# Notebook: an antibody Fv against an RHS repeat protein

Target, an RHS repeat protein from Pseudomonadota (possibly a single domain of it): MDDKYSYDDYYLSYSGARLPLNMVNRLTAEDIHNRNTFFGVNRDEDGRIVLIHKRVYGAIELSHSYSYDAAGRLAGAEIIGADEDGRRLEFGSDGSIISDEEFEPDG
Starting binder, an antibody Fv given as heavy chain, then light chain: VH: EVQLVESGGGLVQPGGSLRLSCAASGFTFTDYDIHWVRQAPGKGLEWVGLIDPEEGETIYDPKFQDRATISADNSKNTAYLQMNSLRAEDTAVYYCARQEEDYLAYWGQGTLVTVSS VL: DIQMTQSPSSLSASVGDRVTITCRASRDVILFLNWYQQKPGKAPKVLIYYTSSLIEGVPSRFSGSGSGTDYTLTISSLQPEDFATYYCLQGLFGLPTFGQGTKVEIK

Computed backbone of the complex, before any changes:
């Protein structure tokens, strides 16, 4: 893959309705050469997921971006589909959703 | 091959209880959420709840939360749905399903629960 | 809470007809909308995920489209084996939610 994204880890899928997504079936970088579809994941220095892309024939069909509070708890998520519509979520310290807005991704 | 098999259905009196089983094979059981979905005769699909077998975490539709318990025995690759205080409207086929991404990719054949006075 | 409303509740059509089933979500589901087929006495099976991605082995006469809150399953040329009930599902936001179903009967 020759584009502007480099990923720390690769996965075949995810399972579960929770955020951050539970990534499953880890792939090596070599495995992705023979695949049209995979998930690419980037992590922060503490190993927490900050970015997930679903790549399909080189295109990004799904993007998750995550942020964390000082205690390492999930604080925010941005989820963007291929049609460029998105959902922006904020989480309280107890894990409850305190904000859930629709947006057009541009900043 | 991925396979899910429900069991434990049958005839139950109103106010009774039962435990349904979902025996899984052909995949790493702890890697995937297992869902319970039911369908009353002639009616649509209704989501009941799920379990993450690795962490034991469960999520329920609030409609069922006070009388349903989902659990797993990872040594047997089996998920369970315990239902208490059963009523006639609980008569349904109960399915288990394995989640892939955001959809339910693999389903069992279902087990019929009949609640009859 | 996301509610899913399908229409129509039932329809009758002839072999060869184009059939369209719609699903409306109470909130934007950003393309995370799946379609299932269920034949009498059988478990449901997934046909389409992520709005328009066909599951391997599903005939190409099935297609999905939509965005935002409005999604459509189309059968371009109805076949006798397509007699079934069809359900939409959203599974990413909040609790997984099925539509109430659309029964397709062959004349």
């Amino acid at each position: 893959m020759d584009d502007k994204y480099s990923y720390d880890d690769y996965y075949l899928s995810y399972s579960g309705a929770r955020l951050p997504l539970n990534m499953v079936n880890r792939l090596t970088a070599e495995d992705i050469h023979n695949r049209n579809t995979f998930f690419g994941v980037n992590r922060d220095e503490d190993g927490r997921i900050v970015l997930i892309h679903k790549r399909v024939y080189g295109a990004i069909e799904l993007s998750h971006s995550y942020s964390y509070d000082a205690a390492g708890r999930l604080a925010g998520a941005e989820i963007i589909g291929a049609d460029e519509d998105g959902r922006r979520l904020e989480f309280g310290s107890d894990g409850s959703i305190i904000s859930d807005e629709e947006f057009e991704p541009d900043g | 091959e991925v396979q899910l098999v429900e069991s434990g259905g049958g005839l139950v009196q109103p106010g009774g209880s039962l435990r349904l089983s979902c025996a899984a094979s052909g995949f790493t059981f702890t890697d995937y959420d297992i869902h319970w979905v039911r369908q009353a005769p002639g009616k649509g699909l209704e989501w009941v709840g799920l379990i993450d077998p690795e962490e034991g975490e469960t999520i329920y539709d609030p409609k069922f939360q006070d009388r349903a318990t989902i659990s797993a025995d990872n040594s047997k690759n089996t998920a369970y749905l315990q239902m208490n205080s059963l009523r006639a409207e609980d008569t349904a086929v109960y399915y288990c399903a394995r989640q892939e991404e955001d959809y339910l990719a693999y389903w069992g054949q279902g087990t019929l629960v009949t609640v009859s006075s | 809470d996301i509610q899913m409303t399908q229409s129509p509740s039932s329809l009758s059509a002839s072999v060869g007809d184009r059939v369209t089933i719609t699903c409306r979500a109470s909130r934007d589901v950003i393309l995370f909308l799946n379609w299932y087929q269920q034949k009498p006495g059988k478990a449901p099976k997934v046909l389409i995920y992520y709005t328009s991605s066909l599951i391997e082995g599903v005939p190409s006469r099935f297609s999905g489209s939509g965005s935002g809150t409005d999604y459509t399953l189309t059968i371009s040329s109805l076949q006798p084996e397509d007699f079934a009930t069809y359900y939409c599902l959203q599974g990413l936001f909040g609790l997984p939610t099925f539509g109430q179903g659309t029964k397709v009967e062959i004349k």

Residues were numbered sequentially along each chain as shown. No structure or outcome here was measured: every complex was modelled, and every effect on binding is a computed judgment, based on how a structure prediction model rated the interface.

In the starting model, the heavy chain covered the target's Ser13 to Arg18 stretch, with Asn25, Phe39 and Lys54 close by. Heavy-chain Asp33 and Asp52 formed salt bridges with the target's Arg18, and heavy-chain Glu101 formed one with its Lys54. The light chain covered a second patch, running from the target's Glu61 and Leu62 through Ala82 and Arg87 to Glu102.

## The light-chain first and second loops

The interaction made by the light-chain Arg27→Trp + Asp28→Ser + Tyr50→Ser variant was predicted to lose strength against the starting design, which stayed the working design. Arg27 had formed a salt bridge with the target's Asp100, Asp28 had made backbone hydrogen bonds to Arg87 and Glu102, and the Tyr50 side chain had bonded to the backbone of Glu61 and Ala82. The variant's pose was too uncertain to show what replaced them. Tryptophan carries no charge to pair with Asp100, which may have contributed, but the three mutations were not separated.

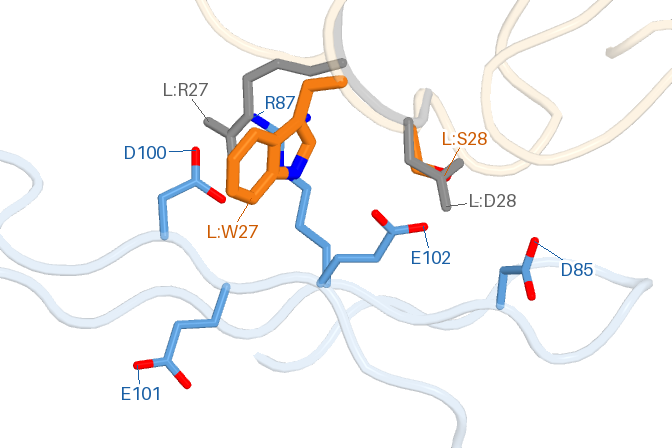
Close-up of light-chain Asp28→Ser and Arg27→Trp near the target's Asp85, Arg87, Asp100, Glu101 and Glu102, with old side chains gray, new ones orange and target residues blue. Dashes in these pictures mark polar contacts in a single prediction; only those that persist from model to model count as bonds in the text.

## Around Arg18: heavy-chain second and first loops

Binding after heavy-chain Glu55→Asp + Glu57→Tyr, together with light-chain Ile30→Phe, was predicted to be stronger, and all three mutations were carried forward. Glu55 had made no steady contact; Asp55 formed a salt bridge with the target's Arg18. Glu57 had only grazed Arg18, whereas Tyr57 lay against it. On the light chain, Phe30 gave up Ile79 but reached Arg87 while keeping Asp85 and Gly86. Added opposite charge and aromatic surface beside the arginines probably helped, though no single mutation can claim the gain.

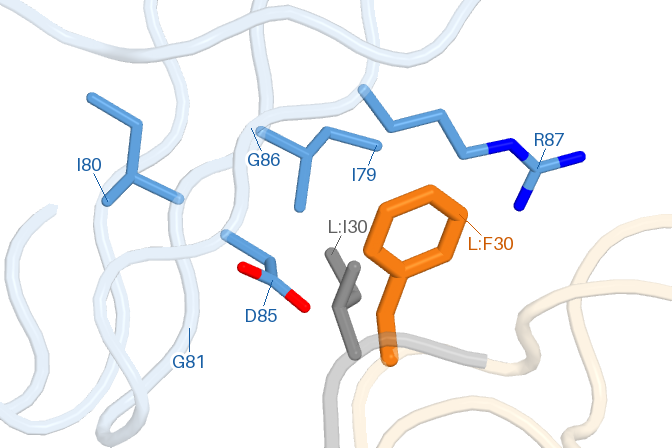
Close-up of light-chain Ile30→Phe with the target's Ile79, Ile80, Gly81, Asp85, Gly86 and Arg87.

Curator note: with heavy-chain Tyr32→Leu + Asp33→Glu + Asp102→Glu in place, the binder plausibly bound the target much worse, by prediction, so the working design stood. Its Asp33 had made a backbone hydrogen bond to the target's Ser15, touched Gly16, and used its side chain to bond to the backbone of Ala17. Tyr32 and Asp102 had made only light contacts, with Ser15 and Asn25 and with Tyr14 respectively. The variant gave no reliable pose. Glutamate's extra length may have been hard to fit at position 33, but this joint trial cannot show that.

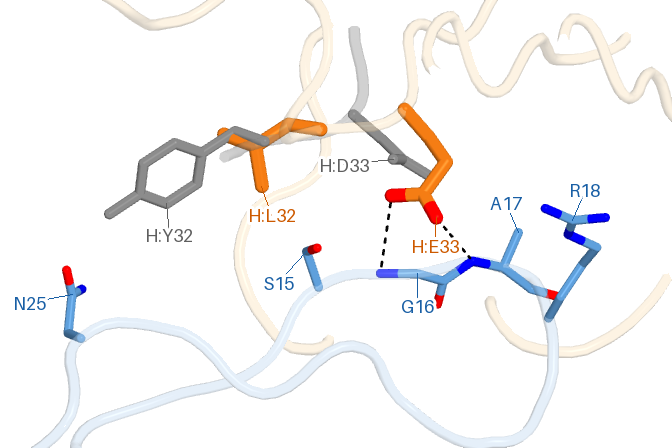
Close-up of heavy-chain Asp33→Glu and Tyr32→Leu with the target's Ser15, Gly16, Ala17, Arg18 and Asn25.

## The third loops of both chains

The interaction made by the light-chain Leu92→Gly variant was predicted to gain strength over the working design, and Gly92 was kept. Leu92 had lightly touched the target's Gly16 and Ala17; Gly92 instead made a backbone hydrogen bond to Arg87. Heavy-chain Asp31 and Tyr32 also came to rest against Val24, while light-chain Phe30 lost its contact with Asp85. Removing a bulky side chain that did little may have let the surfaces settle closer.

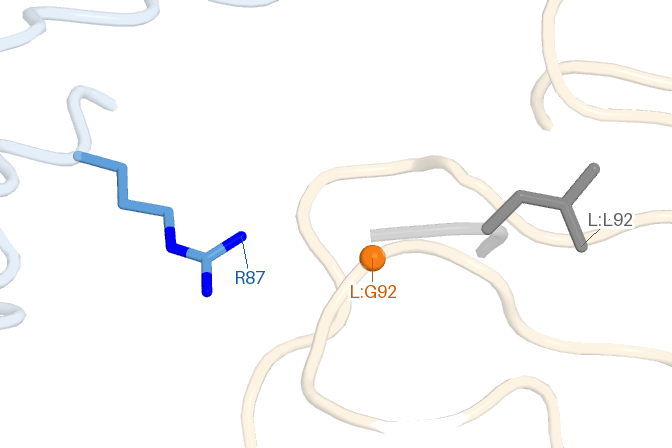
Close-up of light-chain Leu92→Gly with the target's Arg87, the old binder laid onto the new pose.

Binding after heavy-chain Gln99→Asp was predicted to be stronger, and Asp99 joined the working design. The Gln99 side chain had bonded to the backbone of the target's Gly16, and its own backbone to Ser15. Asp99 kept the Gly16 bond and added a side-chain hydrogen bond to Ser15, which it also lay against. The gain came despite lost contacts elsewhere, including the Gly92 bond to Arg87. A shorter, charged side chain seems to suit this small, polar stretch.

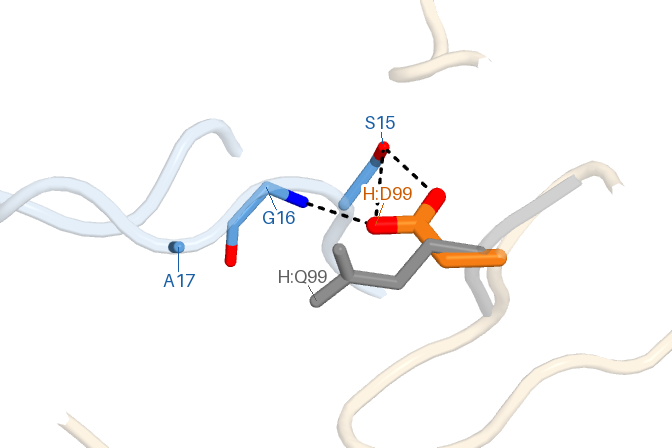
Close-up of heavy-chain Gln99→Asp with the target's Ser15, Gly16 and Ala17.

Curator note: with light-chain Gly91→Ile in place, the binder plausibly bound the target about the same, by prediction, and the mutation was not adopted. Neither Gly91 nor Ile91 made steady contact with the target. Contacts shifted on the heavy chain: Asp99 lost its side-chain bonds to Ser15 and Gly16, while Asp33 regained its bond to the backbone of Ala17. The likely reading is that position 91 lies outside the working contact surface.

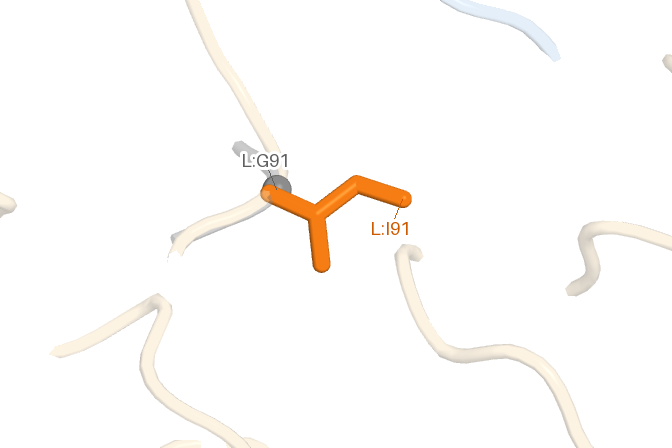
Close-up of light-chain Gly91→Ile, with no target residue close enough to be drawn.

The interaction made by the variant joining heavy-chain Tyr32→Met + Asp99→Gln with light-chain Tyr50→Leu was predicted to lose a great deal of strength against the working design, which was retained. Tyr32 had bonded to the target's Asn25 and lain against Ser15 and Val24; Asp99 had bonded to Ser15 and Gly16; Tyr50 had bonded to the backbone of Glu61 and Ala82. No dependable pose emerged. Methionine and leucine cannot replace tyrosine's side-chain hydrogen bonds, a plausible part of the loss, though the mutations were tested only together.

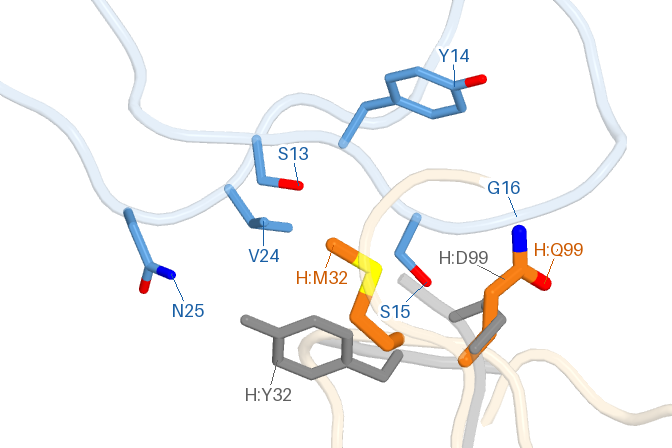
Close-up of heavy-chain Tyr32→Met and Asp99→Gln with the target's Ser13, Tyr14, Ser15, Gly16, Val24 and Asn25, the variant laid onto the earlier design's pose.

## Arg18 and the light-chain hydrophobic patch

Binding after heavy-chain Tyr57→Ser with light-chain Phe30→Leu + Leu31→Gly was predicted to be much weaker, so none was kept. Tyr57 had lain against the target's Arg18; Ser57 made a hydrogen bond to it instead. Leu30 still touched Arg87, along with Ile79, Asp85 and Gly86, but lost Glu102. Gly31 gave up Leu31's contacts with Ala82 and Asp83. Less side-chain bulk at all three positions is a likely cause, with the shares unknown.

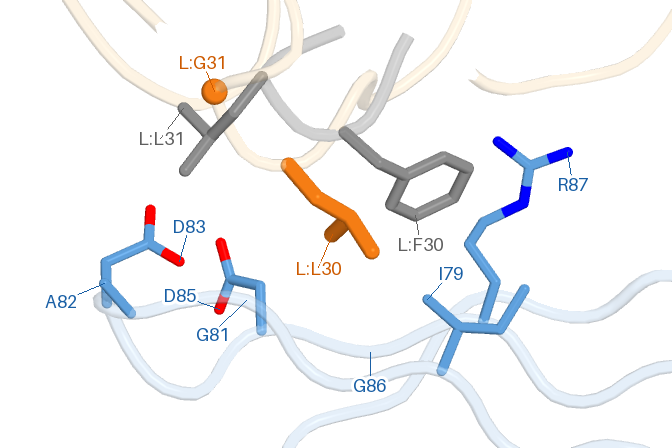
Close-up of light-chain Phe30→Leu and Leu31→Gly with the target's Ile79, Gly81, Ala82, Asp83, Asp85, Gly86 and Arg87.

Curator note: with heavy-chain Asp52→Glu in place, the binder plausibly bound the target about the same, by prediction, and Asp52 stayed. Both side chains formed a salt bridge with the target's Arg18. Asp31 regained contact with Val24, and Asp33 its bond to the Ala17 backbone, without a predicted benefit. The shared negative charge probably explains why either acid served.

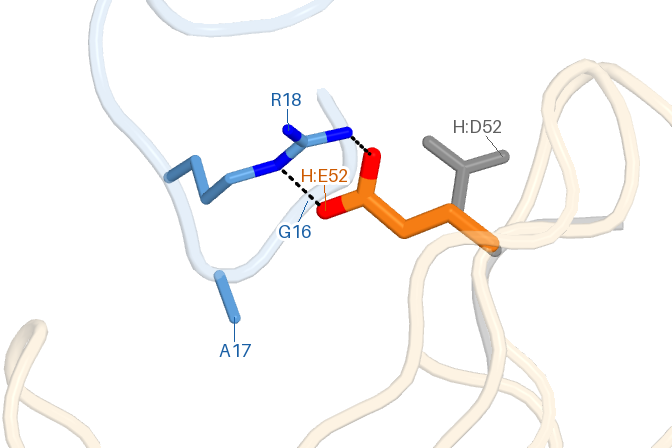
Close-up of heavy-chain Asp52→Glu with the target's Gly16, Ala17 and Arg18.

The interaction made by the variant joining heavy-chain Asp52→Ala + Asp55→Glu with light-chain Tyr49→Pro was predicted to lose strength against the working design, which was left unchanged. Asp52 and Asp55 had both formed salt bridges with the target's Arg18; Ala52 and Glu55 merely grazed it. Pro49 also gave up Tyr49's slight contact with Lys54. Weaker charge pairing at Arg18 is the likeliest reason, but the trial does not isolate it.

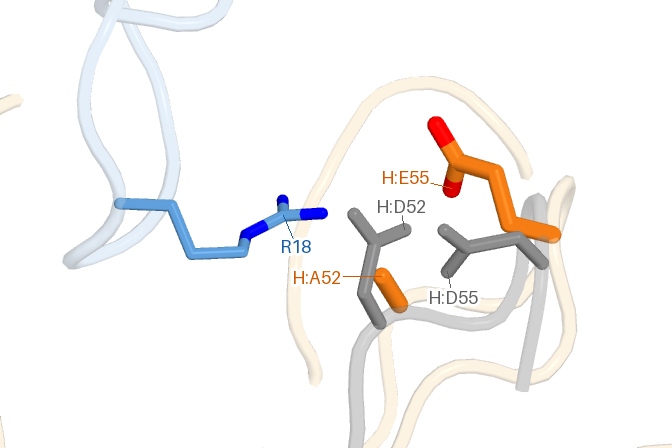
Close-up of heavy-chain Asp55→Glu and Asp52→Ala with the target's Arg18.

Binding after heavy-chain Tyr57→Ala was predicted to be much weaker, and Tyr57 was retained. The tyrosine had lain against the target's Arg18, which the small alanine only brushed. Asp31 regained its contact with Val24, but that did not offset the change. With a single mutation made, the loss points to position 57 itself, probably through missing side-chain surface.

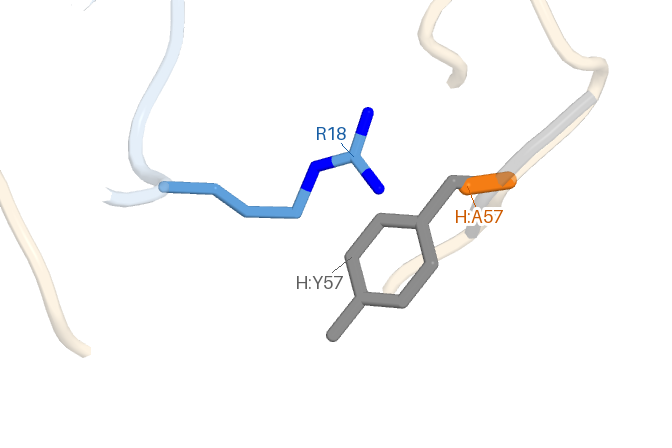
Close-up of heavy-chain Tyr57→Ala with the target's Arg18.

Curator note: with heavy-chain Asp99→Leu in place, the binder plausibly bound the target much worse, by prediction, and Asp99 stayed. Leu99 kept a backbone hydrogen bond to the target's Ser15 and touched Gly16, but the aspartate's side-chain bonds to both residues were gone. A nonpolar side chain cannot make such bonds, the probable reason for the loss.

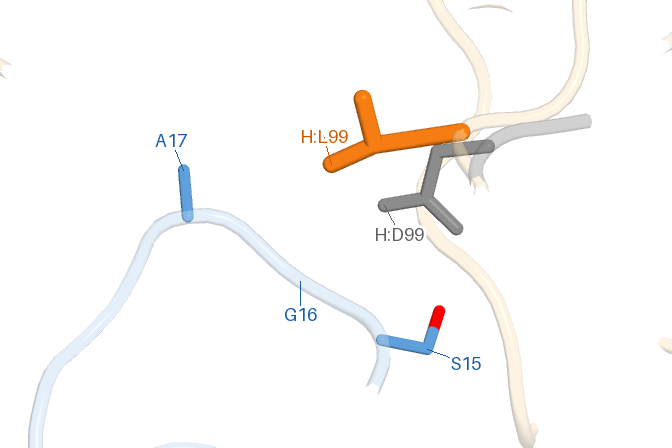
Close-up of heavy-chain Asp99→Leu with the target's Ser15, Gly16 and Ala17.

The interaction made by the heavy-chain Tyr57→Thr variant was predicted to lose strength against the working design, so Tyr57 again stayed. Thr57 still lay against the target's Arg18, and neighboring Ile59 joined it there. Contact alone was evidently not enough; threonine's smaller, non-aromatic side chain may simply cover less of the arginine.

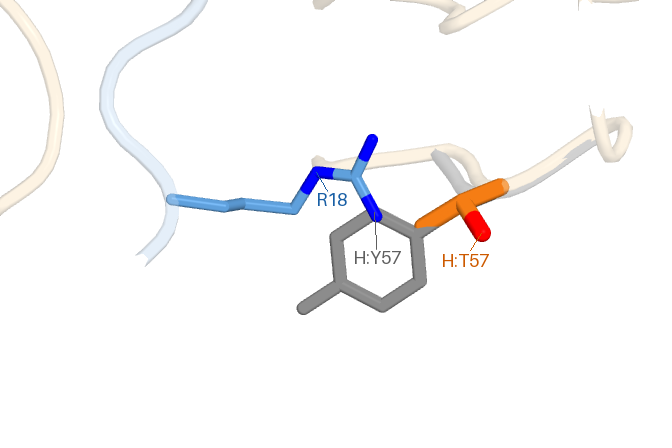
Close-up of heavy-chain Tyr57→Thr with the target's Arg18.

## The light-chain rim

Binding after light-chain Phe30→Leu + Leu31→Gly + Phe93→Gly was predicted to be much weaker, and the working design was kept. Phe30 had lain against the target's Arg87 and Glu102, Leu31 against Ala82 and Asp83, and Phe93 against Arg87 and Ile97. The new pose was too uncertain to read. Stripping away so much hydrophobic surface probably hurt, although the shares cannot be divided.

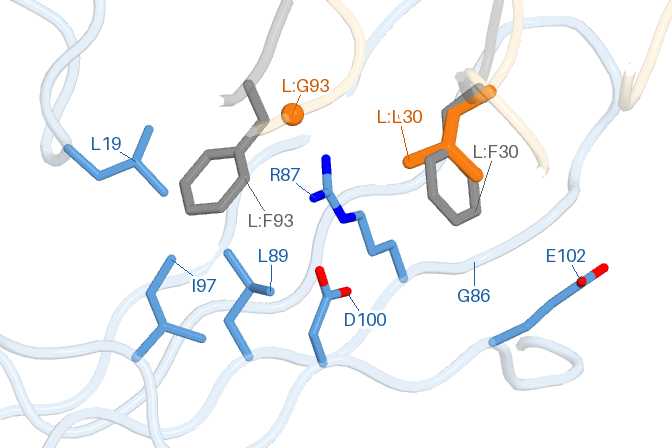
Close-up of light-chain Phe30→Leu and Phe93→Gly with the target's Leu19, Gly86, Arg87, Leu89, Ile97, Asp100 and Glu102, the variant laid onto the earlier design's pose.

Curator note: with light-chain Asp28→Gly in place, the binder plausibly bound the target about the same, by prediction, and Asp28 was left in. In the working design it had only sat near the like-charged Asp85 and Glu102; Gly28 made no steady contact. Some heavy-chain hydrogen bonds were rearranged around Ser15 and Ala17. The acid apparently contributed little here.

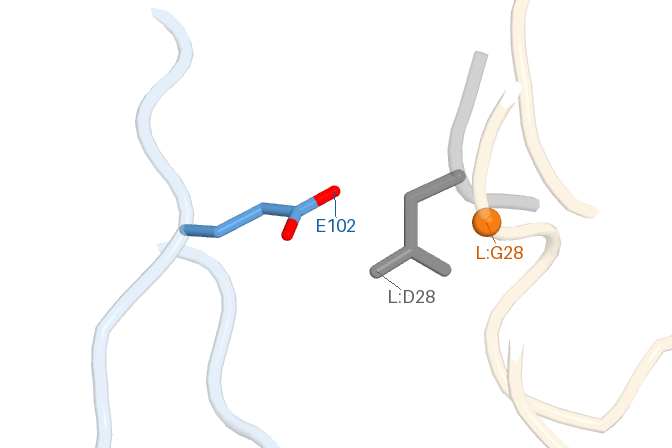
Close-up of light-chain Asp28→Gly with the target's Glu102.

## Ser13 and Arg87

The interaction made by the variant joining heavy-chain Glu100→Ile with light-chain Gly92→Glu + Pro96→Gly was predicted to gain strength over the working design, and all three mutations were adopted. Ile100 rested against the target's Ser13, replacing Glu100's hydrogen bond, while heavy-chain Glu101 gained a bond to that serine. Glu92 formed a salt bridge with Arg87. Position 96 made no steady contact before or after. The new charge pair is a plausible contributor, but the gain belongs to the set.

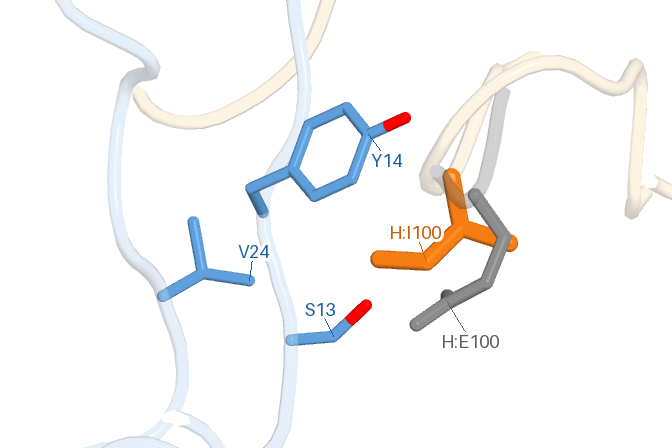
Close-up of heavy-chain Glu100→Ile with the target's Ser13, Tyr14 and Val24.

## The complete interface

This last working design was the overall best, predicted to bind far better than the start: VH: EVQLVESGGGLVQPGGSLRLSCAASGFTFTDYDIHWVRQAPGKGLEWVGLIDPEDGYTIYDPKFQDRATISADNSKNTAYLQMNSLRAEDTAVYYCARDIEDYLAYWGQGTLVTVSS VL: DIQMTQSPSSLSASVGDRVTITCRASRDVFLFLNWYQQKPGKAPKVLIYYTSSLIEGVPSRFSGSGSGTDYTLTISSLQPEDFATYYCLQGEFGLGTFGQGTKVEIK

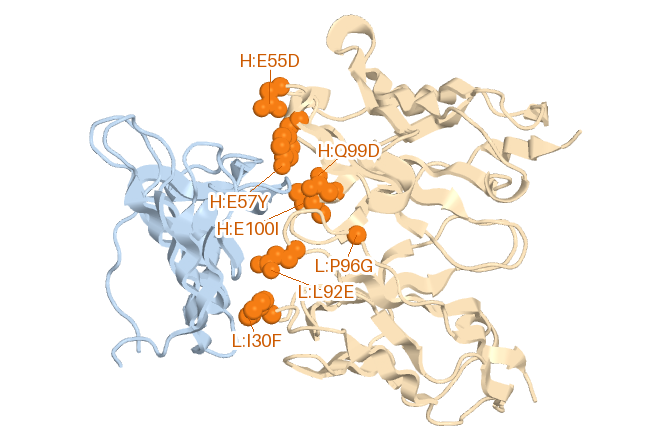
The whole final complex, target pale blue and binder pale orange, with side chains that differ from the start shown as orange spheres.

## What this target wants from a binder

The predictions favor acids around the target's Arg18. At heavy-chain position 52, aspartate and glutamate served equally; at 55, aspartate made the salt bridge that glutamate did not, though only joint trials tested it. Position 57 favors tyrosine: alanine and threonine each lost predicted strength alone.

Heavy-chain position 99 favors aspartate beside Ser15 and Gly16, over glutamine and especially leucine. Tyr32 and Asp33 are best left alone, on the less certain evidence of joint trials. Glu101, never varied, held Lys54 in the final model.

On the light chain, the predictions favor keeping Phe30, Leu31 and Phe93 as hydrophobic cover, and Tyr50 for its backbone bonding, though none was tested alone. At position 92, glycine improved on leucine, and glutamate then paired with Arg87 within a successful set. Positions 28 and 91 tolerated single changes. Above all, avoid trimming tyrosine at heavy-chain 57 or placing a greasy side chain at heavy-chain 99.